Design review: a minibinder against a Bradyrhizobium isochorismatase-like protein

The target was an isochorismatase-like domain-containing protein from Bradyrhizobium, and the sequence used may represent a single domain of it.

Target sequence: MLADPRTSRVVLVNPARVLSAGETRERARKARESLRLLAACHEWFAVRAFAIGDLGSTAFDPSISRLSSDALDLWTDTEFIADIEASQGCCVLLGGGWVDEDILMLALQGAWLGYDVRLLLDLSCERCEGDEALVVKRLVLHGVIPTTVRQTMLEWSVQIGDRDLRQLVRQFLG

The site was mostly helical. On one side lay a target helix bearing Arg29, Arg32, Arg36, Glu43 and Trp44. On the other, the target's C-terminal region presented hydrophobic Leu165, Leu168 and Phe172 alongside acidic Asp162 and Asp164.

Starting binder sequence: SALETFLRDMKYTVLFFLYRVKKAYEEYVASGGKGGSGSPESFERKVKDAYESTVETAAVHLKLFLEEVND

Modelled complex:
């Protein structure tokens, strides 16, 4: 099922773990590029994005809503749940850190609650080298869709049904 | 390069602004200029909002570019 921007929400879990210094220069550059793509998601498709857990001090797009709850409390955070219910949101796209820790738990919990949960691999990092492949296999078995911001933007552009927007997104993505 | 990234980001920021103006105009024409979301006032407000959003986004792109150059 293609993601529909009208019912999609992006959640950055512990974004400080992806955005903080200490990564290689190449990884930091990739993370910044992925965040630029995420900002376009909000601007072009009006998709709300949230941040939860370890937010750190790193500045990111002010349009991202900061939740005060601990990461593992996402599905009971009153602000997030109120938004999901008000918007009839059913597609929750997770990114951040760590894929093999908080994200794994949240993805499985969301799937059990009946959400269409997707994992944005280009916005996500693993803590233990090599564990991402194992986590992804487990998540797929539970109906969680591994994807990227790049692929998701294309899906949203198709679901909107506006040819001009779709062409612009395809050009932007390259 | 940082320059190529900046120029590309600015290009698409402008192209998306033009897309938003086009969509607002199409809504205005489709409504015949009649009340609600199709009024002349609604069209003008949508264009102004798009412009302000574009300026804010462009400022972010410039800030990121200058930070990269200074590293």
């Amino acid at each position: 099922m293609l993601a529909d921007p009208r019912t999609s929400r992006v959640v950055l879990v512990n974004p400080a773990r992806v955005l903080s210094a200490g990564e290689t220069r190449e990884r930091a550059r990739k993370a910044r590029e992925s965040l630029r793509l995420l900002a376009a998601c909000h601007e072009w498709f009006a998709v709300r994005a949230f941040a939860i857990g370890d937010l750190g001090s790193t500045a990111f797009d002010p349009s991202i809503s900061r939740l005060s709850s601990d990461a593992l409390d996402l599905w009971t955070d009153t602000e997030f749940i109120a938004d999901i219910e008000a918007s009839q949101g059913c597609c929750v796209l997770l990114g951040g850190g760590w894929v093999d820790e908080d994200i794994l738990m949240l993805a499985l919990q969301g799937a059990w609650l009946g959400y269409d949960v997707r994992l944005l691999l280009d916005l996500s990092c693993e803590r233990c080298e090599g564990d991402e492949a194992l986590v992804v296999k487990r998540l797929v078995l539970h109906g969680v869709i591994p994807t990227t911001v790049r692929q998701t933007m294309l899906e949203w552009s198709v679901q909107i049904g506006d040819r001009d927007l779709r062409q612009l997104v395809r050009q932007f993505l390259g | 390069s940082a320059l190529e990234t900046f120029l590309r980001d600015m290009k698409y920021t402008v192209l998306f602004f033009l897309y938003r103006v086009k969509k607002a105009y199409e809504e205005y024409v489709a409504s015949g200029g009649k009340g609600g979301s199709g009024s002349p006032e609604s069209f003008e407000r949508k264009v102004k909002d798009a412009y302000e959003s574009t300026v804010e986004t462009a400022a972010v792109h410039l800030k990121l570019f200058l930070e990269e150059v200074n590293d």

This 71-residue minibinder engaged the site mainly through its first helix. Its Tyr12, Leu15, Phe16 and Tyr19 covered the hydrophobic surface, while its Asp9, Lys22 and Lys23 formed salt bridges with target Arg36, Asp164 and Asp162, respectively. Each variant was made from the best design so far, called the template, and compared with it. All structures and outcomes here came from computation, not from measurement.

Variant 1. The mutation p.His61Met was predicted to improve binding. His61, on the binder's second helix, had made no consistent contact with the target, whereas methionine lay against target Arg36. A flexible, nonpolar side chain plausibly suited the aliphatic stem of that arginine. Elsewhere, binder Arg20 gained a hydrogen bond to the backbone of target Glu43 and binder Leu64 met target Leu35, although binder Glu56 came near the similarly charged Glu43. This variant became the template.

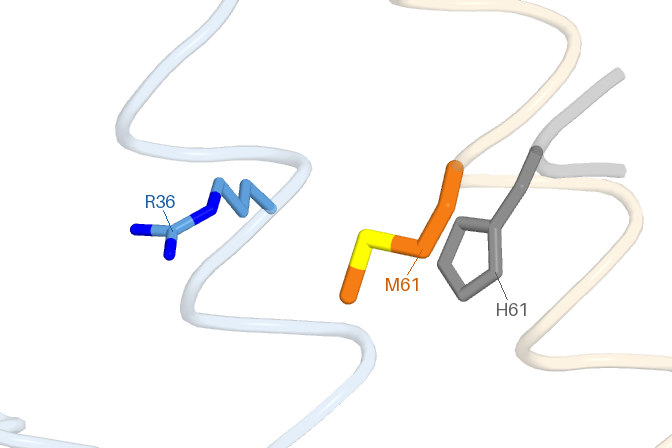
The p.His61Met mutation beside target Arg36, with the old side chain in gray, the new one in orange and the target in blue. Each close-up shows one of several predicted models, with close polar atoms joined by dashes; the text follows the consensus of the predictions, so the two can differ.

Variant 2. With p.Asp9Lys, predicted affinity fell. Asp9, on the binder's first helix, had rested against target Arg36 in a salt bridge, and lysine gave this up for contact with target Phe172. The contacts newly made by binder Met61, Arg20 and Leu64 also disappeared. Reversing the charge beside an arginine probably unsettled this part of the interface. The template kept Asp9.

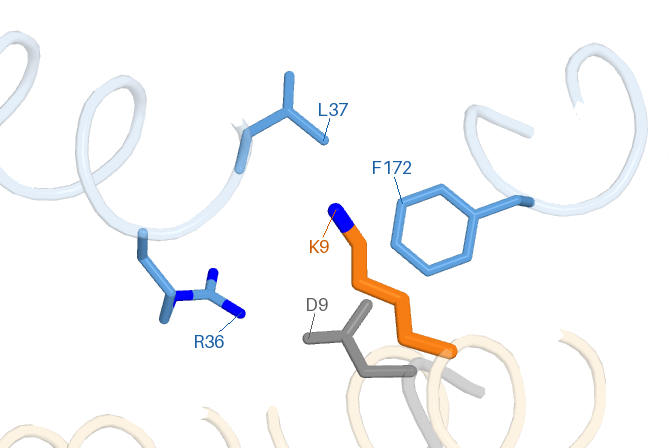
The p.Asp9Lys mutation with target Arg36, Leu37 and Phe172.

Variant 3. The design carrying p.Thr13Met ranked higher. On the binder's first helix, Thr13 had only grazed target Trp44, while the longer methionine settled against target Glu43. Binder Arg20 gained a salt bridge with that glutamate, binder Thr5 met target Arg36, and binder Tyr19 took over from Tyr12 in touching target Leu168. Greater reach may have explained the gain, perhaps aided by methionine's stronger preference for helices. Met13 was carried forward.

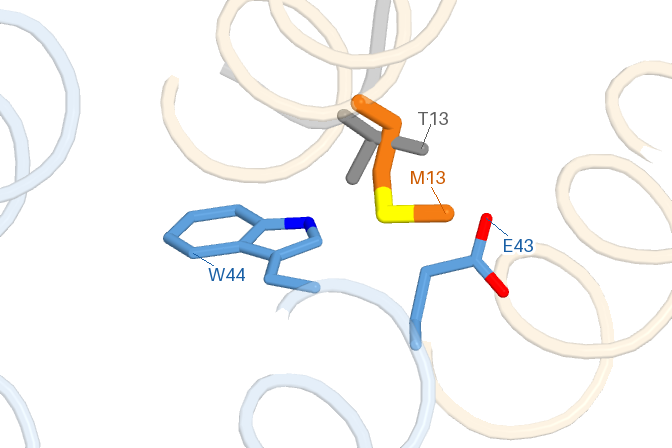
The p.Thr13Met mutation with target Glu43 and Trp44.

Variant 4. Predicted affinity rose with p.Asp9Glu. Glutamate preserved the packing and salt bridge that aspartate had made with target Arg36, and it also reached target Phe172. The extra methylene apparently let the acid serve both partners, outweighing its approach to negatively charged target Glu33. Binder Phe6, Met13 and Lys63 gained contacts with target Arg36, Ala40 and Ala59, respectively, while binder Thr5 left Arg36 and binder Leu64 left target Arg32. Glu9 entered the template.

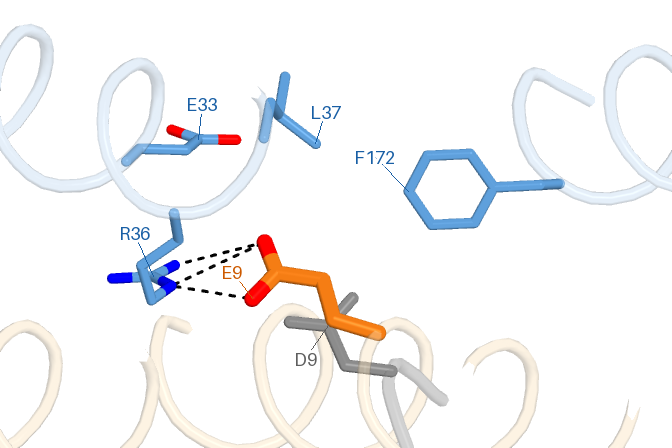
The p.Asp9Glu mutation among target Glu33, Arg36, Leu37 and Phe172.

Variant 5. The mutation p.Phe16Glu was predicted to impair binding severely. Phe16, midway along the binder's first helix, had nestled against target Trp44 and Leu165. The variant could not be placed reliably on the target, so its contacts were unknown. The likely cause was the cost of putting a charge where an aromatic ring had covered hydrophobic surface. Phe16 stayed.

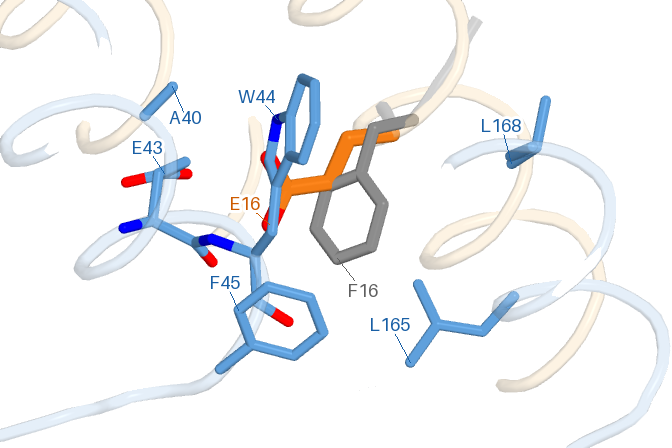
The p.Phe16Glu variant laid onto the template's pose, with target residues including Trp44, Leu165 and Leu168.

Variant 6. Introducing p.Tyr12Met was expected to hurt binding. Tyr12, on the binder's first helix, had contacted target Trp44, Gln171 and Phe172. Methionine kept the aromatic partners but exchanged Gln171 for target Leu168, and binder Arg8 lost its hydrogen bond to the Gln171 backbone. Hydrophobic character alone seemed an incomplete substitute for the broad tyrosine ring. The template was unchanged.

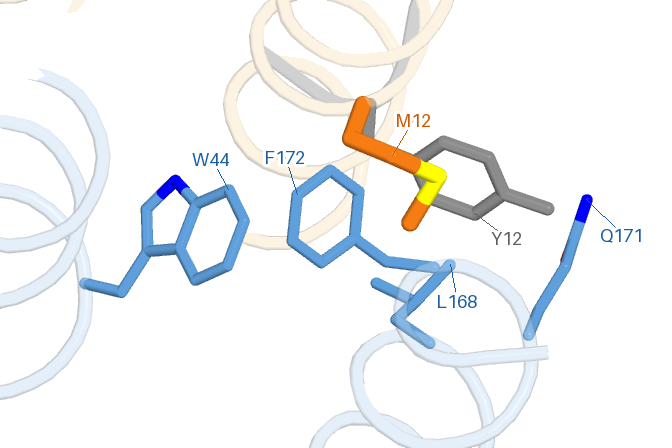
The p.Tyr12Met mutation with target Trp44, Leu168, Gln171 and Phe172.

Variant 7. With p.Tyr12Gln, the design ranked far lower. Like tyrosine, glutamine touched target Trp44 and Phe172, and it added a hydrogen bond to the backbone of target Leu168. However, it lost contact with target Gln171, and the bond from binder Arg8 to that residue's backbone again broke. Since the setback exceeded methionine's, a polar amide was probably an additional liability among these aromatic residues. Tyr12 was retained.

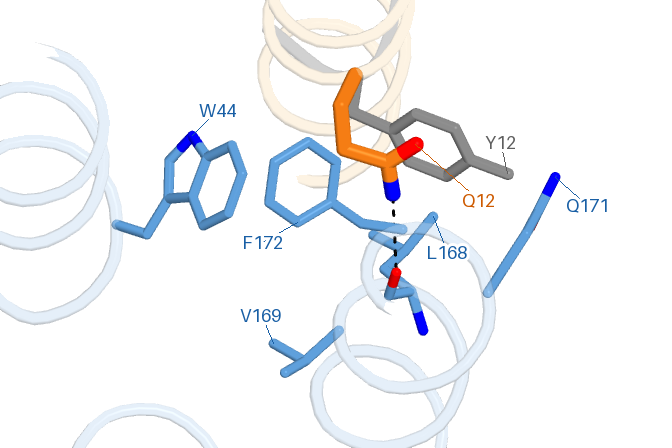
The p.Tyr12Gln mutation with target Trp44, Leu168, Val169, Gln171 and Phe172.

Variant 8. The mutation p.Ser53Asp left predicted affinity about the same. Ser53, on the binder's second helix, had formed a hydrogen bond with target Glu43. Aspartate still touched Glu43 but replaced that bond with neighboring negative charges, and binder Met13 lost contact with the glutamate. The contacts did not readily explain why this was tolerated. The mutation was not adopted.

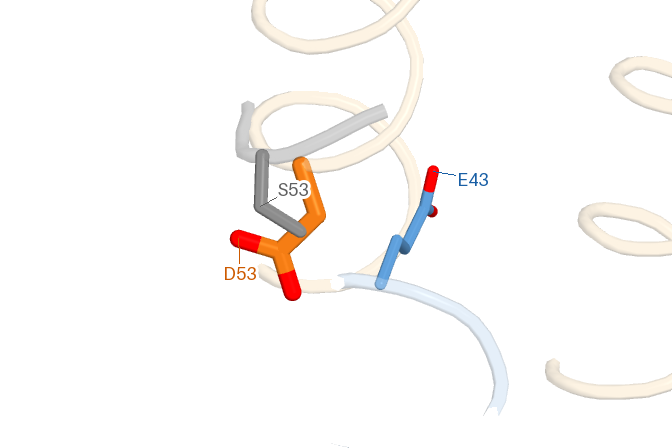
The p.Ser53Asp mutation beside target Glu43.

Variant 9. Predicted affinity fell sharply with p.Met61Leu. In the template, binder Met61 by now spanned target Arg36 and Ala40, but leucine reached only Arg36. Binder Phe6 and Tyr12 also parted from target Arg36 and Trp44, respectively, although binder Phe16 gained target Val169. As both side chains were hydrophobic, the difference probably lay in methionine's longer, unbranched shape. Met61 remained.

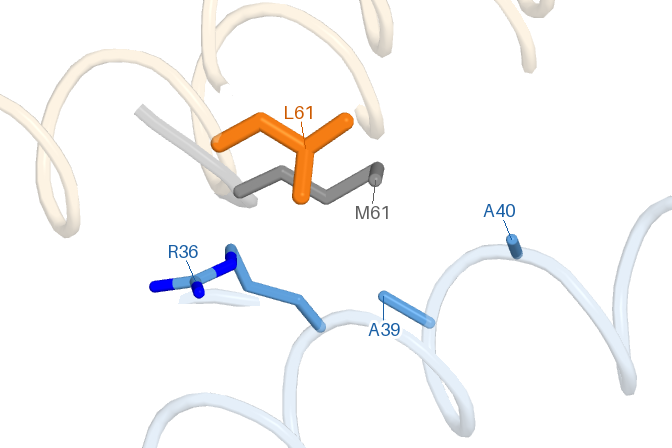
The p.Met61Leu mutation with target Arg36, Ala39 and Ala40.

Variant 10. The mutation p.Met61Lys was expected to hurt binding greatly. Lysine abandoned methionine's contacts with target Arg36 and Ala40 and merely brushed target Glu43. The binder shifted on the target, separating its Phe6 from Arg36 and bringing its Glu26 near acidic target Asp164. Although also long and unbranched, lysine presumably fitted poorly because of its positive charge beside Arg36. The template stood.

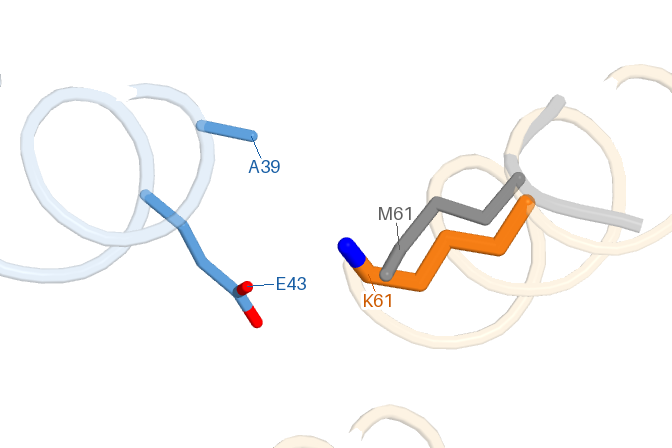
The p.Met61Lys mutation with target Ala39 and Glu43, the old binder laid onto the new pose.

Variant 11. The design with p.Thr54Gln ranked about level with the template. Thr54, on the binder's second helix, had hydrogen-bonded to target Glu43 through both backbone and side chain. Glutamine kept only the backbone bond, suggesting that the hydroxyl contributed little. Thr54 was kept.

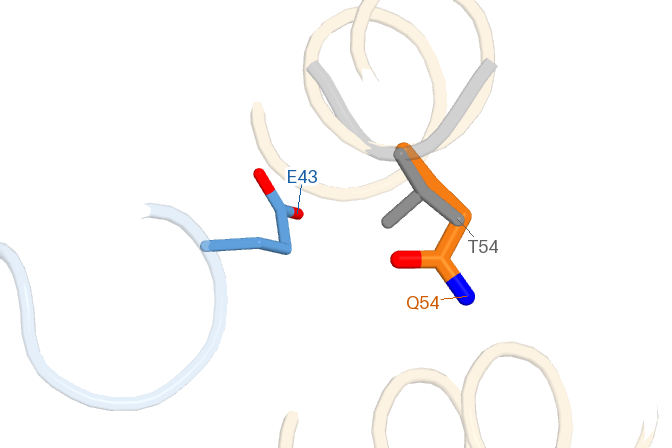
The p.Thr54Gln mutation beside target Glu43.

Variant 12. With p.Phe6Tyr, predicted binding was essentially unchanged. Phe6, early in the binder's first helix, had leaned on target Arg36, whereas tyrosine made only marginal contact. Binder Lys63 also lost touch with target Ala59. Neither contact appeared decisive, and the template retained Phe6.

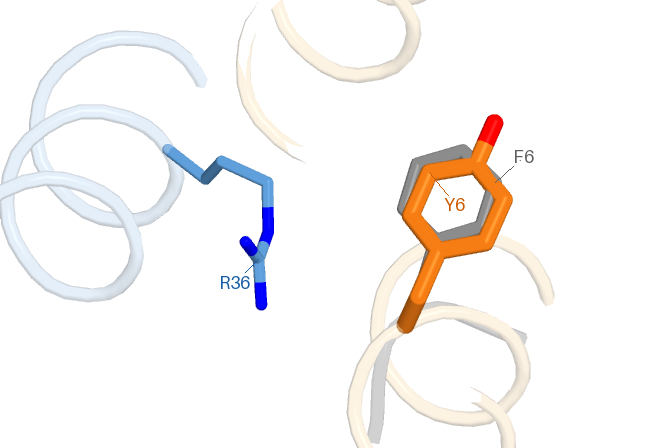
The p.Phe6Tyr mutation beside target Arg36.

Variant 13. Introducing p.Met13Asn was predicted to impair binding. Binder Met13 had lain across target Ala40, Glu43 and Trp44, and asparagine replaced this packing with a hydrogen bond to Trp44. Binder Phe6 and Glu9 also lost contact with target Arg36 and Phe172, respectively. Together with the earlier threonine, this suggested that short polar side chains left the space underfilled. Met13 stayed.

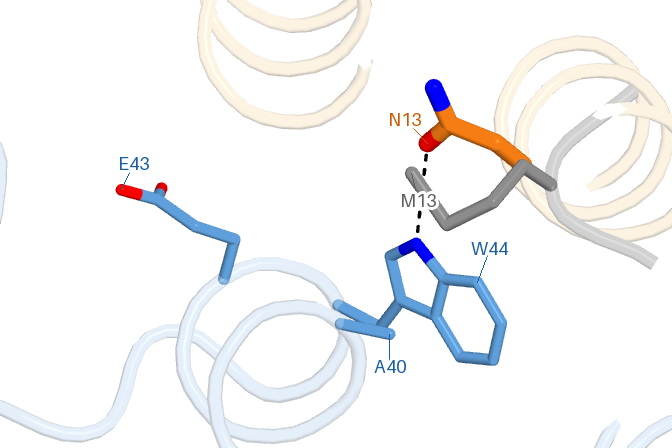
The p.Met13Asn mutation with target Ala40, Glu43 and Trp44.

Variant 14. The mutation p.Ala2Glu was expected to help binding. Ala2, at the start of the binder's first helix, had no persistent partner. Glutamate extended to target Arg29, lying against it and forming a salt bridge. With other contacts unchanged, charge pairing at the basic edge of the site was the likeliest explanation. Glu2 joined the template.

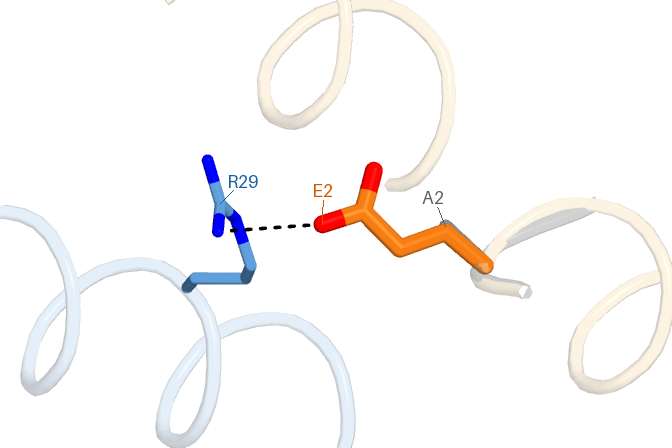
The p.Ala2Glu mutation beside target Arg29.

Variant 15. Predicted affinity held roughly steady with p.Glu56Ser. Neither glutamate nor serine engaged the target consistently from this position on the binder's second helix, which probably accounted for the neutral result. The mutation was not carried forward.

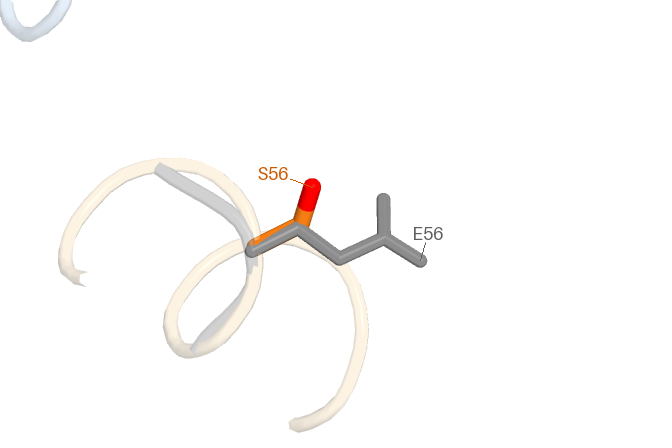
The p.Glu56Ser mutation, with no target residue near enough to be drawn.

The best design overall was variant 14, which carried p.Ala2Glu/p.Asp9Glu/p.Thr13Met/p.His61Met. It ranked far higher than the starting binder, and its interface was predicted with confidence.

Final binder sequence: SELETFLREMKYMVLFFLYRVKKAYEEYVASGGKGGSGSPESFERKVKDAYESTVETAAVMLKLFLEEVND

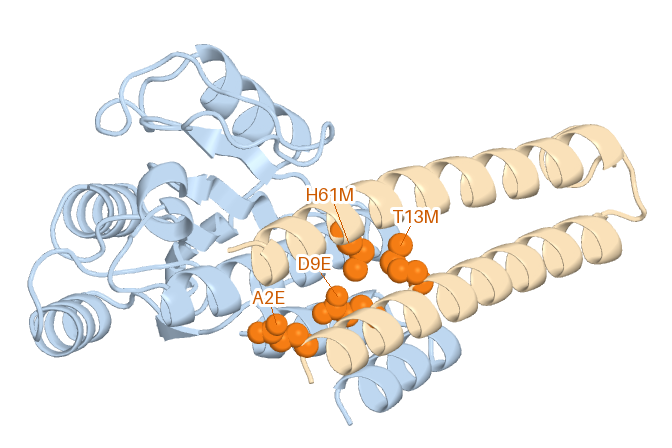
The whole final complex, with the target in pale blue, the binder in pale orange and side chains that differ from the start as orange spheres.

The predictions favored a nonpolar center: aromatic binder Tyr12 and Phe16 against the surface formed by target Trp44, Leu165 and Phe172, and long, unbranched methionines at binder positions 13 and 61 beside target Ala40. Around it they favored complementary charges with enough reach, particularly binder Glu2 and Glu9 facing target Arg29 and Arg36. Binder Arg20, Lys22 and Lys23 paired with target acids, binder Glu67, Glu68 and Asp71 paired with target arginines, and binder Leu15 and Tyr19 extended the hydrophobic cover, but none of these was tested by mutation. Binder positions 6, 53, 54 and 56 tolerated the one substitution tried at each. The changes to avoid, by these predictions, were positive charge at binder position 9 or 61, branched leucine at 61, short polar residues at 13, and loss of the ring at 12 or 16, especially to a polar or charged side chain.